A lone cysteine sat on a helix of the target, a NIPSNAP domain-containing protein from Gammaproteobacteria, in a site that also took in several methionines and part of a β-sheet. The binder was a nanobody (VHH). All structures and effects on binding described here were computed, not measured.

Target sequence: MATYHLRRYFLASDDATIAYLDIWHAHVASLAALNIATEGFFTVAERPREIVALLRFAEGANPEQAICDYMASPGFTQDMVGFDMTQIKHVEVQTLSPSVGSPLT

Starting nanobody: QVQLVESGGGVVQPGRSLRLSCAASGFTRPVVLMGWYRQAPGKQRELVARIAVGSGITNYADSVKGRFTISRDNSKNTMYLQMNSLKPEDTAVYYCAAWEVGRSGKYDHYWGQGTQVTVSS

Folding the sequences together gives this model.
Amino acid sequence: MATYHLRRYFLASDDATIAYLDIWHAHVASLAALNIATEGFFTVAERPREIVALLRFAEGANPEQAICDYMASPGFTQDMVGFDMTQIKHVEVQTLSPSVGSPLT
Amino acid sequence: QVQLVESGGGVVQPGRSLRLSCAASGFTRPVVLMGWYRQAPGKQRELVARIAVGSGITNYADSVKGRFTISRDNSKNTMYLQMNSLKPEDTAVYYCAAWEVGRSGKYDHYWGQGTQVTVSS
């Protein structure tokens, strides 16, 4: 069974949130190039400066290493051109395993 | 304790060069990105240059392309910014930043104290 990350990104401003949300369109492809699937990325109605992403890692992958490899990759670097990464104040991550019968496996 | 220590700032005339250094220590997990930022009086802090630690891929602000070069010395865990053809508009406090990847792939960034660069006649 695959391993998932529920990732929460907390942005410093409304403008940074809008910009980083746009970047997530590019992240879908750059993550996929590293065999990391994006199941979805979301805004949060109660927290307008939060972005949530649900990622799926290949079976047998080490998610920590996969994210290290991704952040060092040409795709990630290109996605973040012109974006000030310090505007991402904090990232929270929960590791998820699919439960029996869950639609995601 | 994580520390980022900048050095090499100073006062120079337009057209001259400076080389900034950032010595990094105290990291217990992988550092994946390092960068230089600057903040001029009354302005927002802006990215100057960024380097991916593993791949060596670099990224520059348009205002410094062709004049500034970011590099790293893996053996000393030190990052550099070579600043050529300096202009008055490069006057700012320059900060080193580094991104450490923690457990489960969350990341944090750390700042240095800054070093002043002043370009004036």

Numbering is sequential along each chain and follows no antibody scheme. At the start, the nanobody's CDR1 lay against target Cys68, Met71, Phe76 and Met85, and CDR2 followed the target from Ala72 to Phe83. CDR3 reached from the target's helices to its strands. Each mutant was compared with the parent sequence, meaning the best design up to that point.

The first mutant, V32Y with S104Y, had lower predicted affinity. Val32 in CDR1 had rested on target Cys68 and Met71, and Ser104 in CDR3 on target Val93. The mutant could not be placed reliably, so crowding by either tyrosine was only a possible explanation.

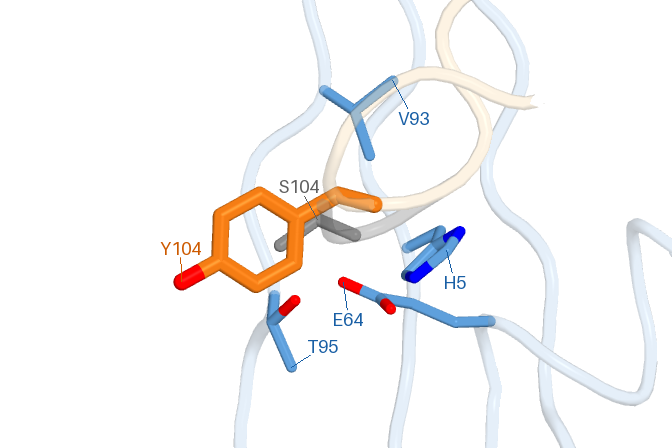
S104Y near target His5, Glu64 and Val93, with the old side chain gray, the new one orange and target residues blue. Each close-up shows one of several predicted models, with close polar atoms joined by dashes; the text counts only contacts that most of the models share.

I57Y with W99I was inferior by the score. Ile57 in CDR2 had touched target Pro74 and Thr77, while Trp99 in CDR3 had covered target Met85 and Thr86. No dependable complex emerged, but isoleucine offers less surface than tryptophan, and tyrosine may have fitted poorly at 57.

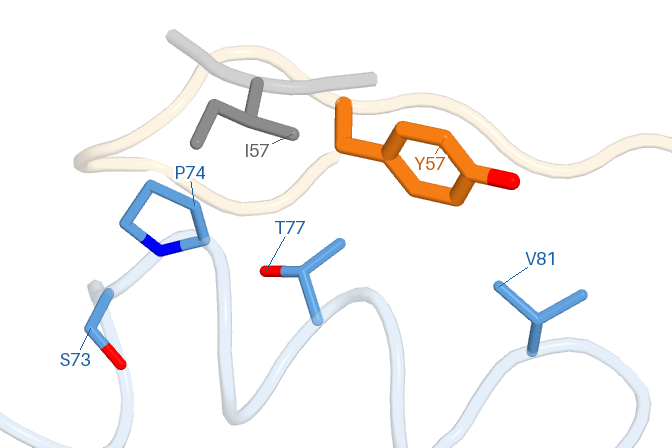
I57Y beside target Pro74, Thr77 and Val81.

I57L alone gave stronger predicted binding and became the parent sequence. Leucine met target Pro74 and Thr77 just as isoleucine had, and binder Arg50 gained contact with target Met85. Moving the side chain's branch away from the backbone may have let CDR2 settle more comfortably.

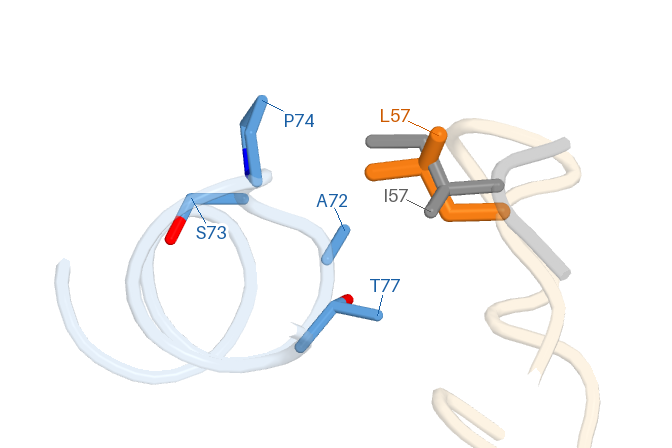
I57L beside target Ala72, Ser73, Pro74 and Thr77.

Predicted affinity was far lower with L57A, V101L and H109Y. Alanine probably gave up some of leucine's reach toward target Pro74 and Thr77. In CDR3, Val101 had touched target Cys68 and His109 target Thr86, and both were enlarged. Without a trustworthy structure, these effects could not be separated.

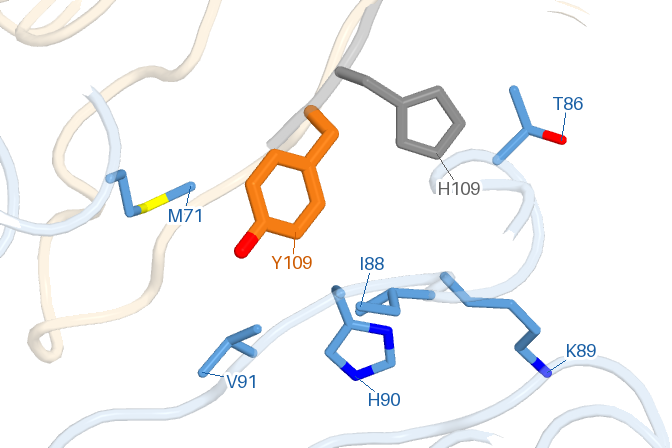
H109Y near target Thr86, Lys89 and His90.

L33W with L57S made predicted binding much weaker. Leu33 in CDR1 had nestled against target Phe76 and Met85, where tryptophan may have been too bulky. Serine also removed most of the nonpolar surface at binder position 57. The mutant's own contacts were uncertain.

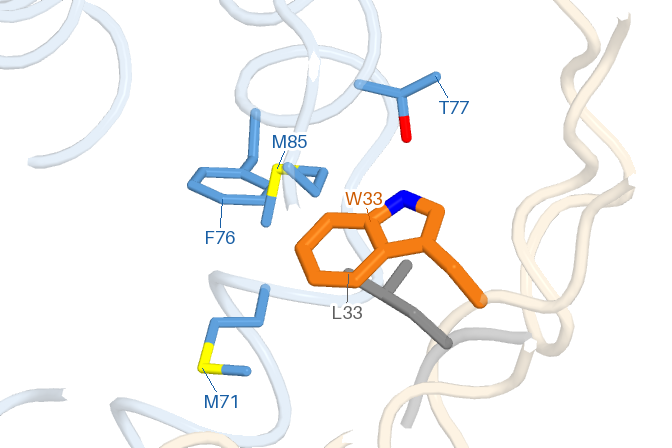
L33W among target Met71, Phe76 and Met85.

The combination of G54Q, S104Y and H109Y was far inferior by the score. Gly54 in CDR2 had only grazed target Ala72. Ser104 had touched target Val93 and made a backbone hydrogen bond to target His5, while His109 had met target Thr86. Every change added bulk, but no reliable model showed whether that mattered.

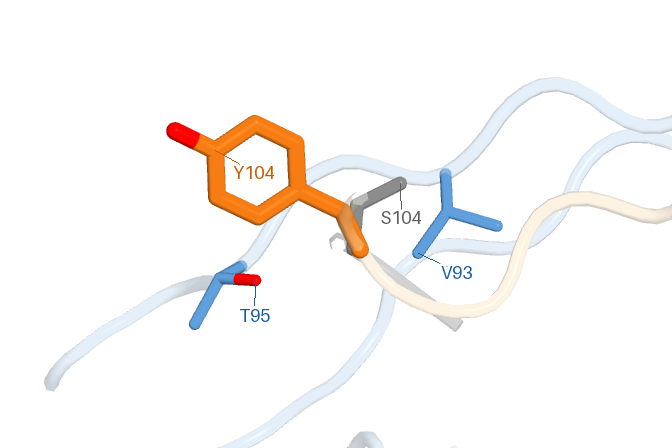
S104Y beside target Val93 and Thr95.

With V32I, R103K and Y107F, predicted affinity was much lower, although each change was conservative. Val32 had contacted target Cys68 and Met71, and Arg103 in CDR3 had brushed target Glu64. Tyr107, also in CDR3, had lain among target Tyr9, Met71, Met85 and Val91. Its hydroxyl may have mattered, but the mutant's placement was too uncertain to tell.

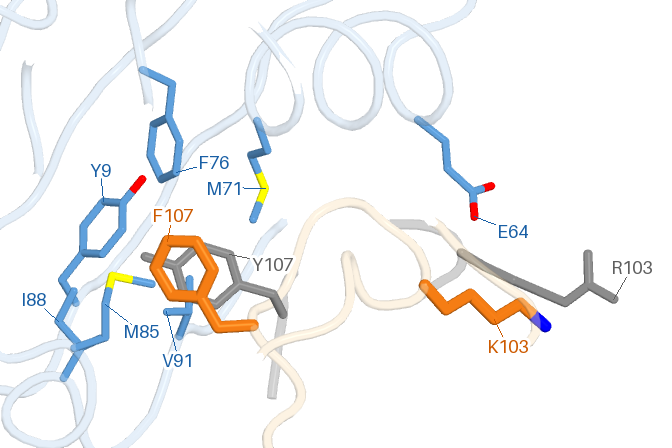
Y107F and R103K with target Tyr9, Glu64, Met71, Met85 and Val91.

W99F with G102L gave far weaker predicted binding. The smaller ring could have covered target Met85 and Thr86 less fully, whereas Gly102 in CDR3 had scarcely reached target Glu64. There was no convincing complex to check this against.

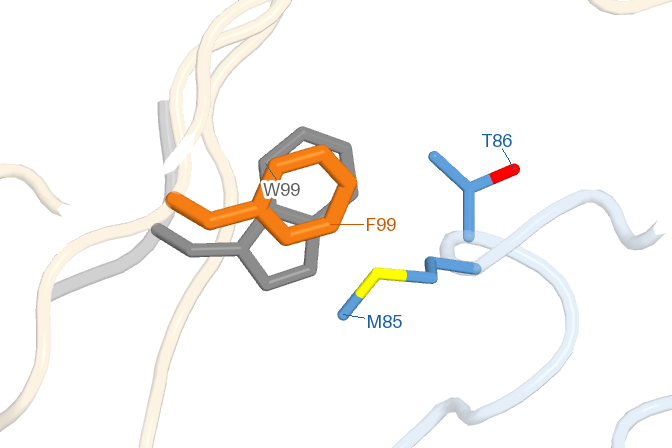
W99F beside target Met85 and Thr86.

A mutant carrying L57N, W99Y and Y107W was greatly inferior by the score. It put a polar amide where leucine had met target Pro74, and resized both CDR3 rings that had leaned on target Met85. Its binding geometry was unresolved, but ring shape may have counted as well as aromatic character.

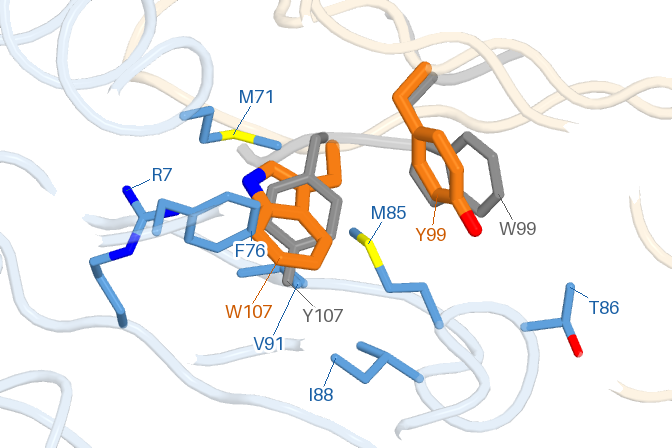
Y107W and W99Y with target Met71, Met85, Thr86 and Val91.

V101L with G102L gave much higher predicted affinity, and both entered the parent sequence. Leu101 kept target Cys68 and also reached target Ile67, suggesting that a longer aliphatic chain suited this helix. Leu102, like the glycine, hardly touched target Glu64. Binder Ser55 settled against target Ala72, while binder Pro30 and Val32 left the cysteine and Ser104 lost its bond to target His5. Each change had appeared earlier in a much poorer mutant, so losing in combination had not ruled either out.

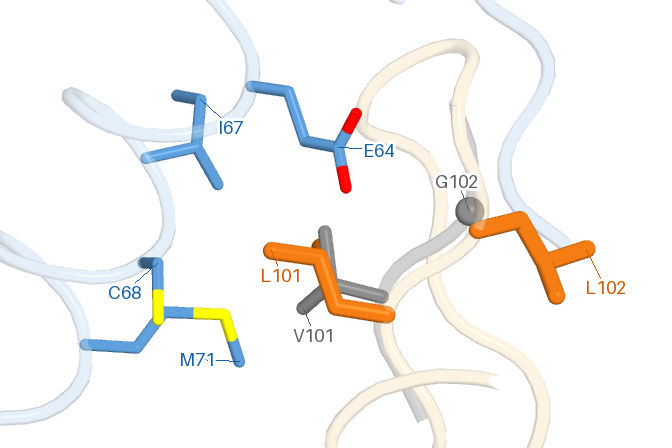
V101L and G102L along target Glu64, Ile67, Cys68 and Met71.

Predicted binding was far weaker after S55V, L101G and L102K. Valine lacks the hydroxyl with which Ser55 in CDR2 had bonded to the backbone of target Ala72, and glycine left no side chain for target Ile67 and Cys68. Any attraction between Lys102 and target Glu64 apparently did not compensate, though the complex could not be modelled with confidence.

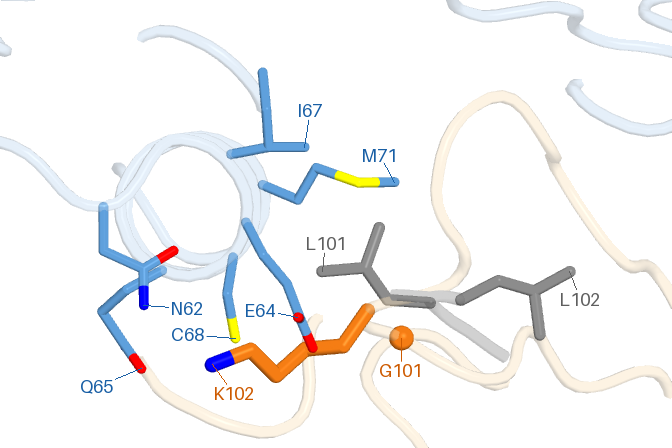
L101G and L102K laid onto the parent's pose, near target Glu64, Ile67 and Cys68.

R103H, G105W and Y107M together were far inferior by the score. Arg103 had been marginal to the interface, but the backbone of Gly105 in CDR3 had bonded to target Arg7, and Tyr107 had pressed on target Met71, Met85 and Val91. Crowding at 105 and loss of the ring at 107 were plausible causes, with no firm structure to support either.

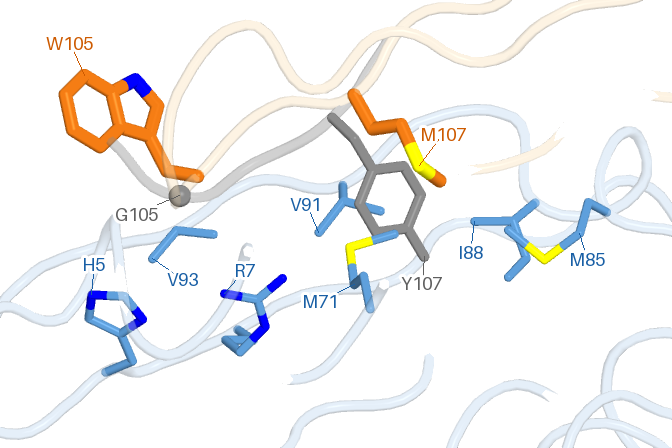
G105W and Y107M with target Arg7, Met71, Met85 and Val91.

The single change R50K left predicted affinity much lower. Arg50 in CDR2 had hydrogen-bonded to the backbone of target Met80 and Phe83. Lysine kept the charge but yielded no credible complex, which suggested that arginine's reach and forked array of donors were needed.

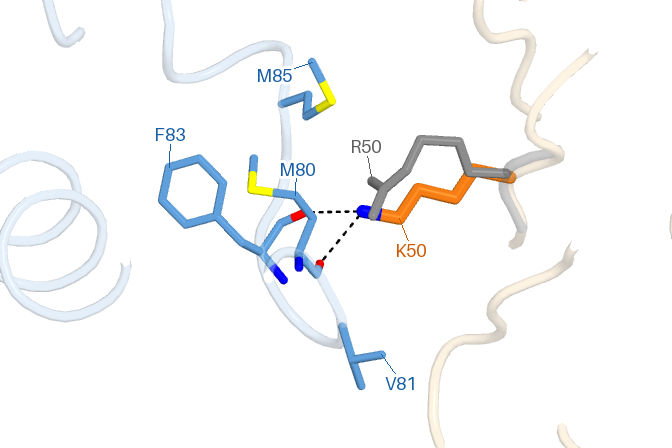
R50K near target Met80, Phe83 and Met85.

Combining S55Q, R103I and G105S made predicted binding much weaker. Glutamine may have been too long to reproduce serine's bond to target Ala72, and Ser105 may have disturbed the backbone bond to target Arg7. Arg103 had offered little direct contact. Where this mutant sat remained unclear.

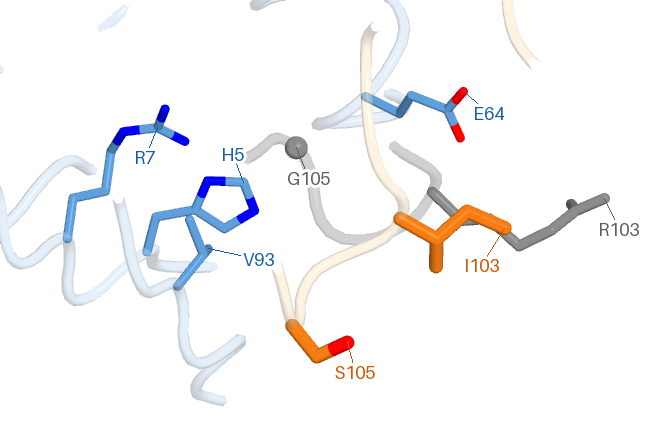
G105S and R103I laid onto the parent's pose, near target His5, Arg7 and Glu64.

G54N, G105A and K106G were far superior by the score, and all were carried forward. Ala105 kept the backbone bond to target Arg7 and added packing against target Glu64 and Ile67. Asn54 only skimmed target Cys68 and Ala72, and Gly106 gave up most of lysine's contact with target Val91 and Val93.

Further along CDR3, Tyr107 gained a backbone-to-backbone hydrogen bond with target Val91, Asp108 bonded to target His90, and His109 reached target Lys89, although Leu101 lost target Ile67. A flexible glycine may have let the loop align with the strand, but no single change could be credited.

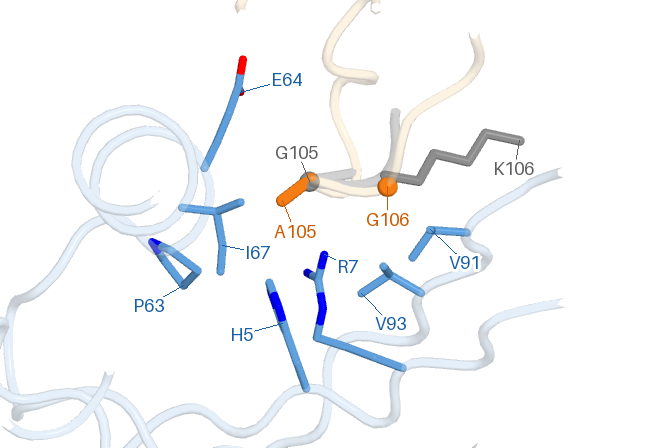
G105A and K106G with target Arg7, Glu64, Ile67, Val91 and Val93.

With S55M, predicted affinity was far lower. Methionine still touched target Ala72 but lost the hydrogen bond to its backbone. Binder Leu33 also lost target Met71 and Phe76, and Arg50 its bond to target Phe83. New contacts from binder Ala52 and Leu57 to target Ala72 and Ser73, respectively, seemed a poor exchange.

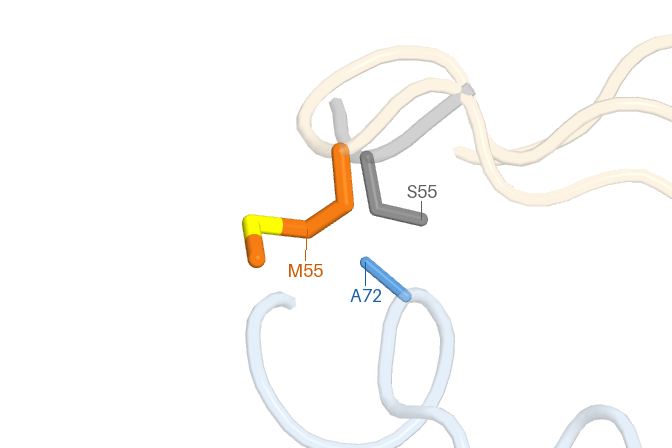
S55M beside target Ala72.

L33F with N59W resulted in much weaker predicted binding. Phe33 retained target Met71, Phe76 and Met85. In CDR2, Trp59 traded asparagine's bond to the backbone of target Thr77 for contact with target Val81. Binder Tyr107 gained target Ile88, while Ala105 lost target Glu64. The missing bond or a strained fit of either ring could have been responsible.

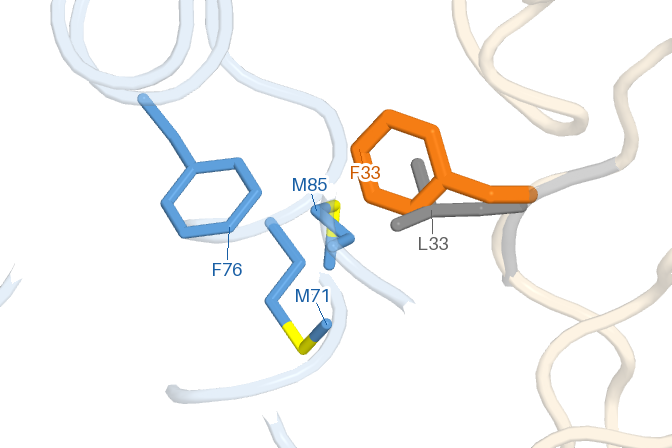
L33F among target Met71, Phe76 and Met85.

The best design overall carried G54N, I57L, V101L, G102L, G105A and K106G. It was far superior to the start by the score, and its interface was predicted with confidence.

Final nanobody: QVQLVESGGGVVQPGRSLRLSCAASGFTRPVVLMGWYRQAPGKQRELVARIAVNSGLTNYADSVKGRFTISRDNSKNTMYLQMNSLKPEDTAVYYCAAWELLRSAGYDHYWGQGTQVTVSS

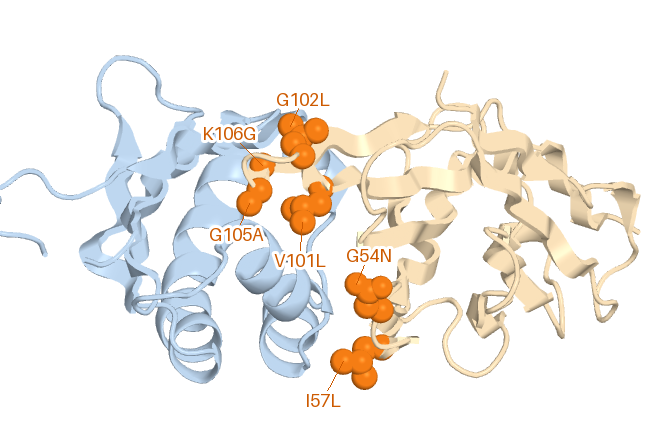
The whole final complex, with the target pale blue, the binder pale orange and side chains that differ from the start as orange spheres.

The predictions favored a binder that covered the target's Met71, Phe76 and Met85 patch with Leu33, Trp99 and Tyr107. Leucine suited position 57, against target Pro74 and Thr77, and position 101, against target Cys68, when paired with Leu102. Around this nonpolar center, binder Arg50, Ser55 and Asn59 hydrogen-bonded to the target's backbone. Small residues at 105 and 106, introduced together with Asn54, accompanied closer pairing of CDR3 with the strand at target Val91. Binder Arg29 formed a salt bridge with target Glu64, and framework Tyr37 and Trp111 met target Asp84 and Thr86, though these positions were never varied.

The clearest changes to avoid were lysine at 50 and methionine at 55, each tested alone. Larger rings at 33, replacements for Trp99 or Tyr107, and bulky residues at 104 or 105 were also disfavored, but were seen only alongside other changes.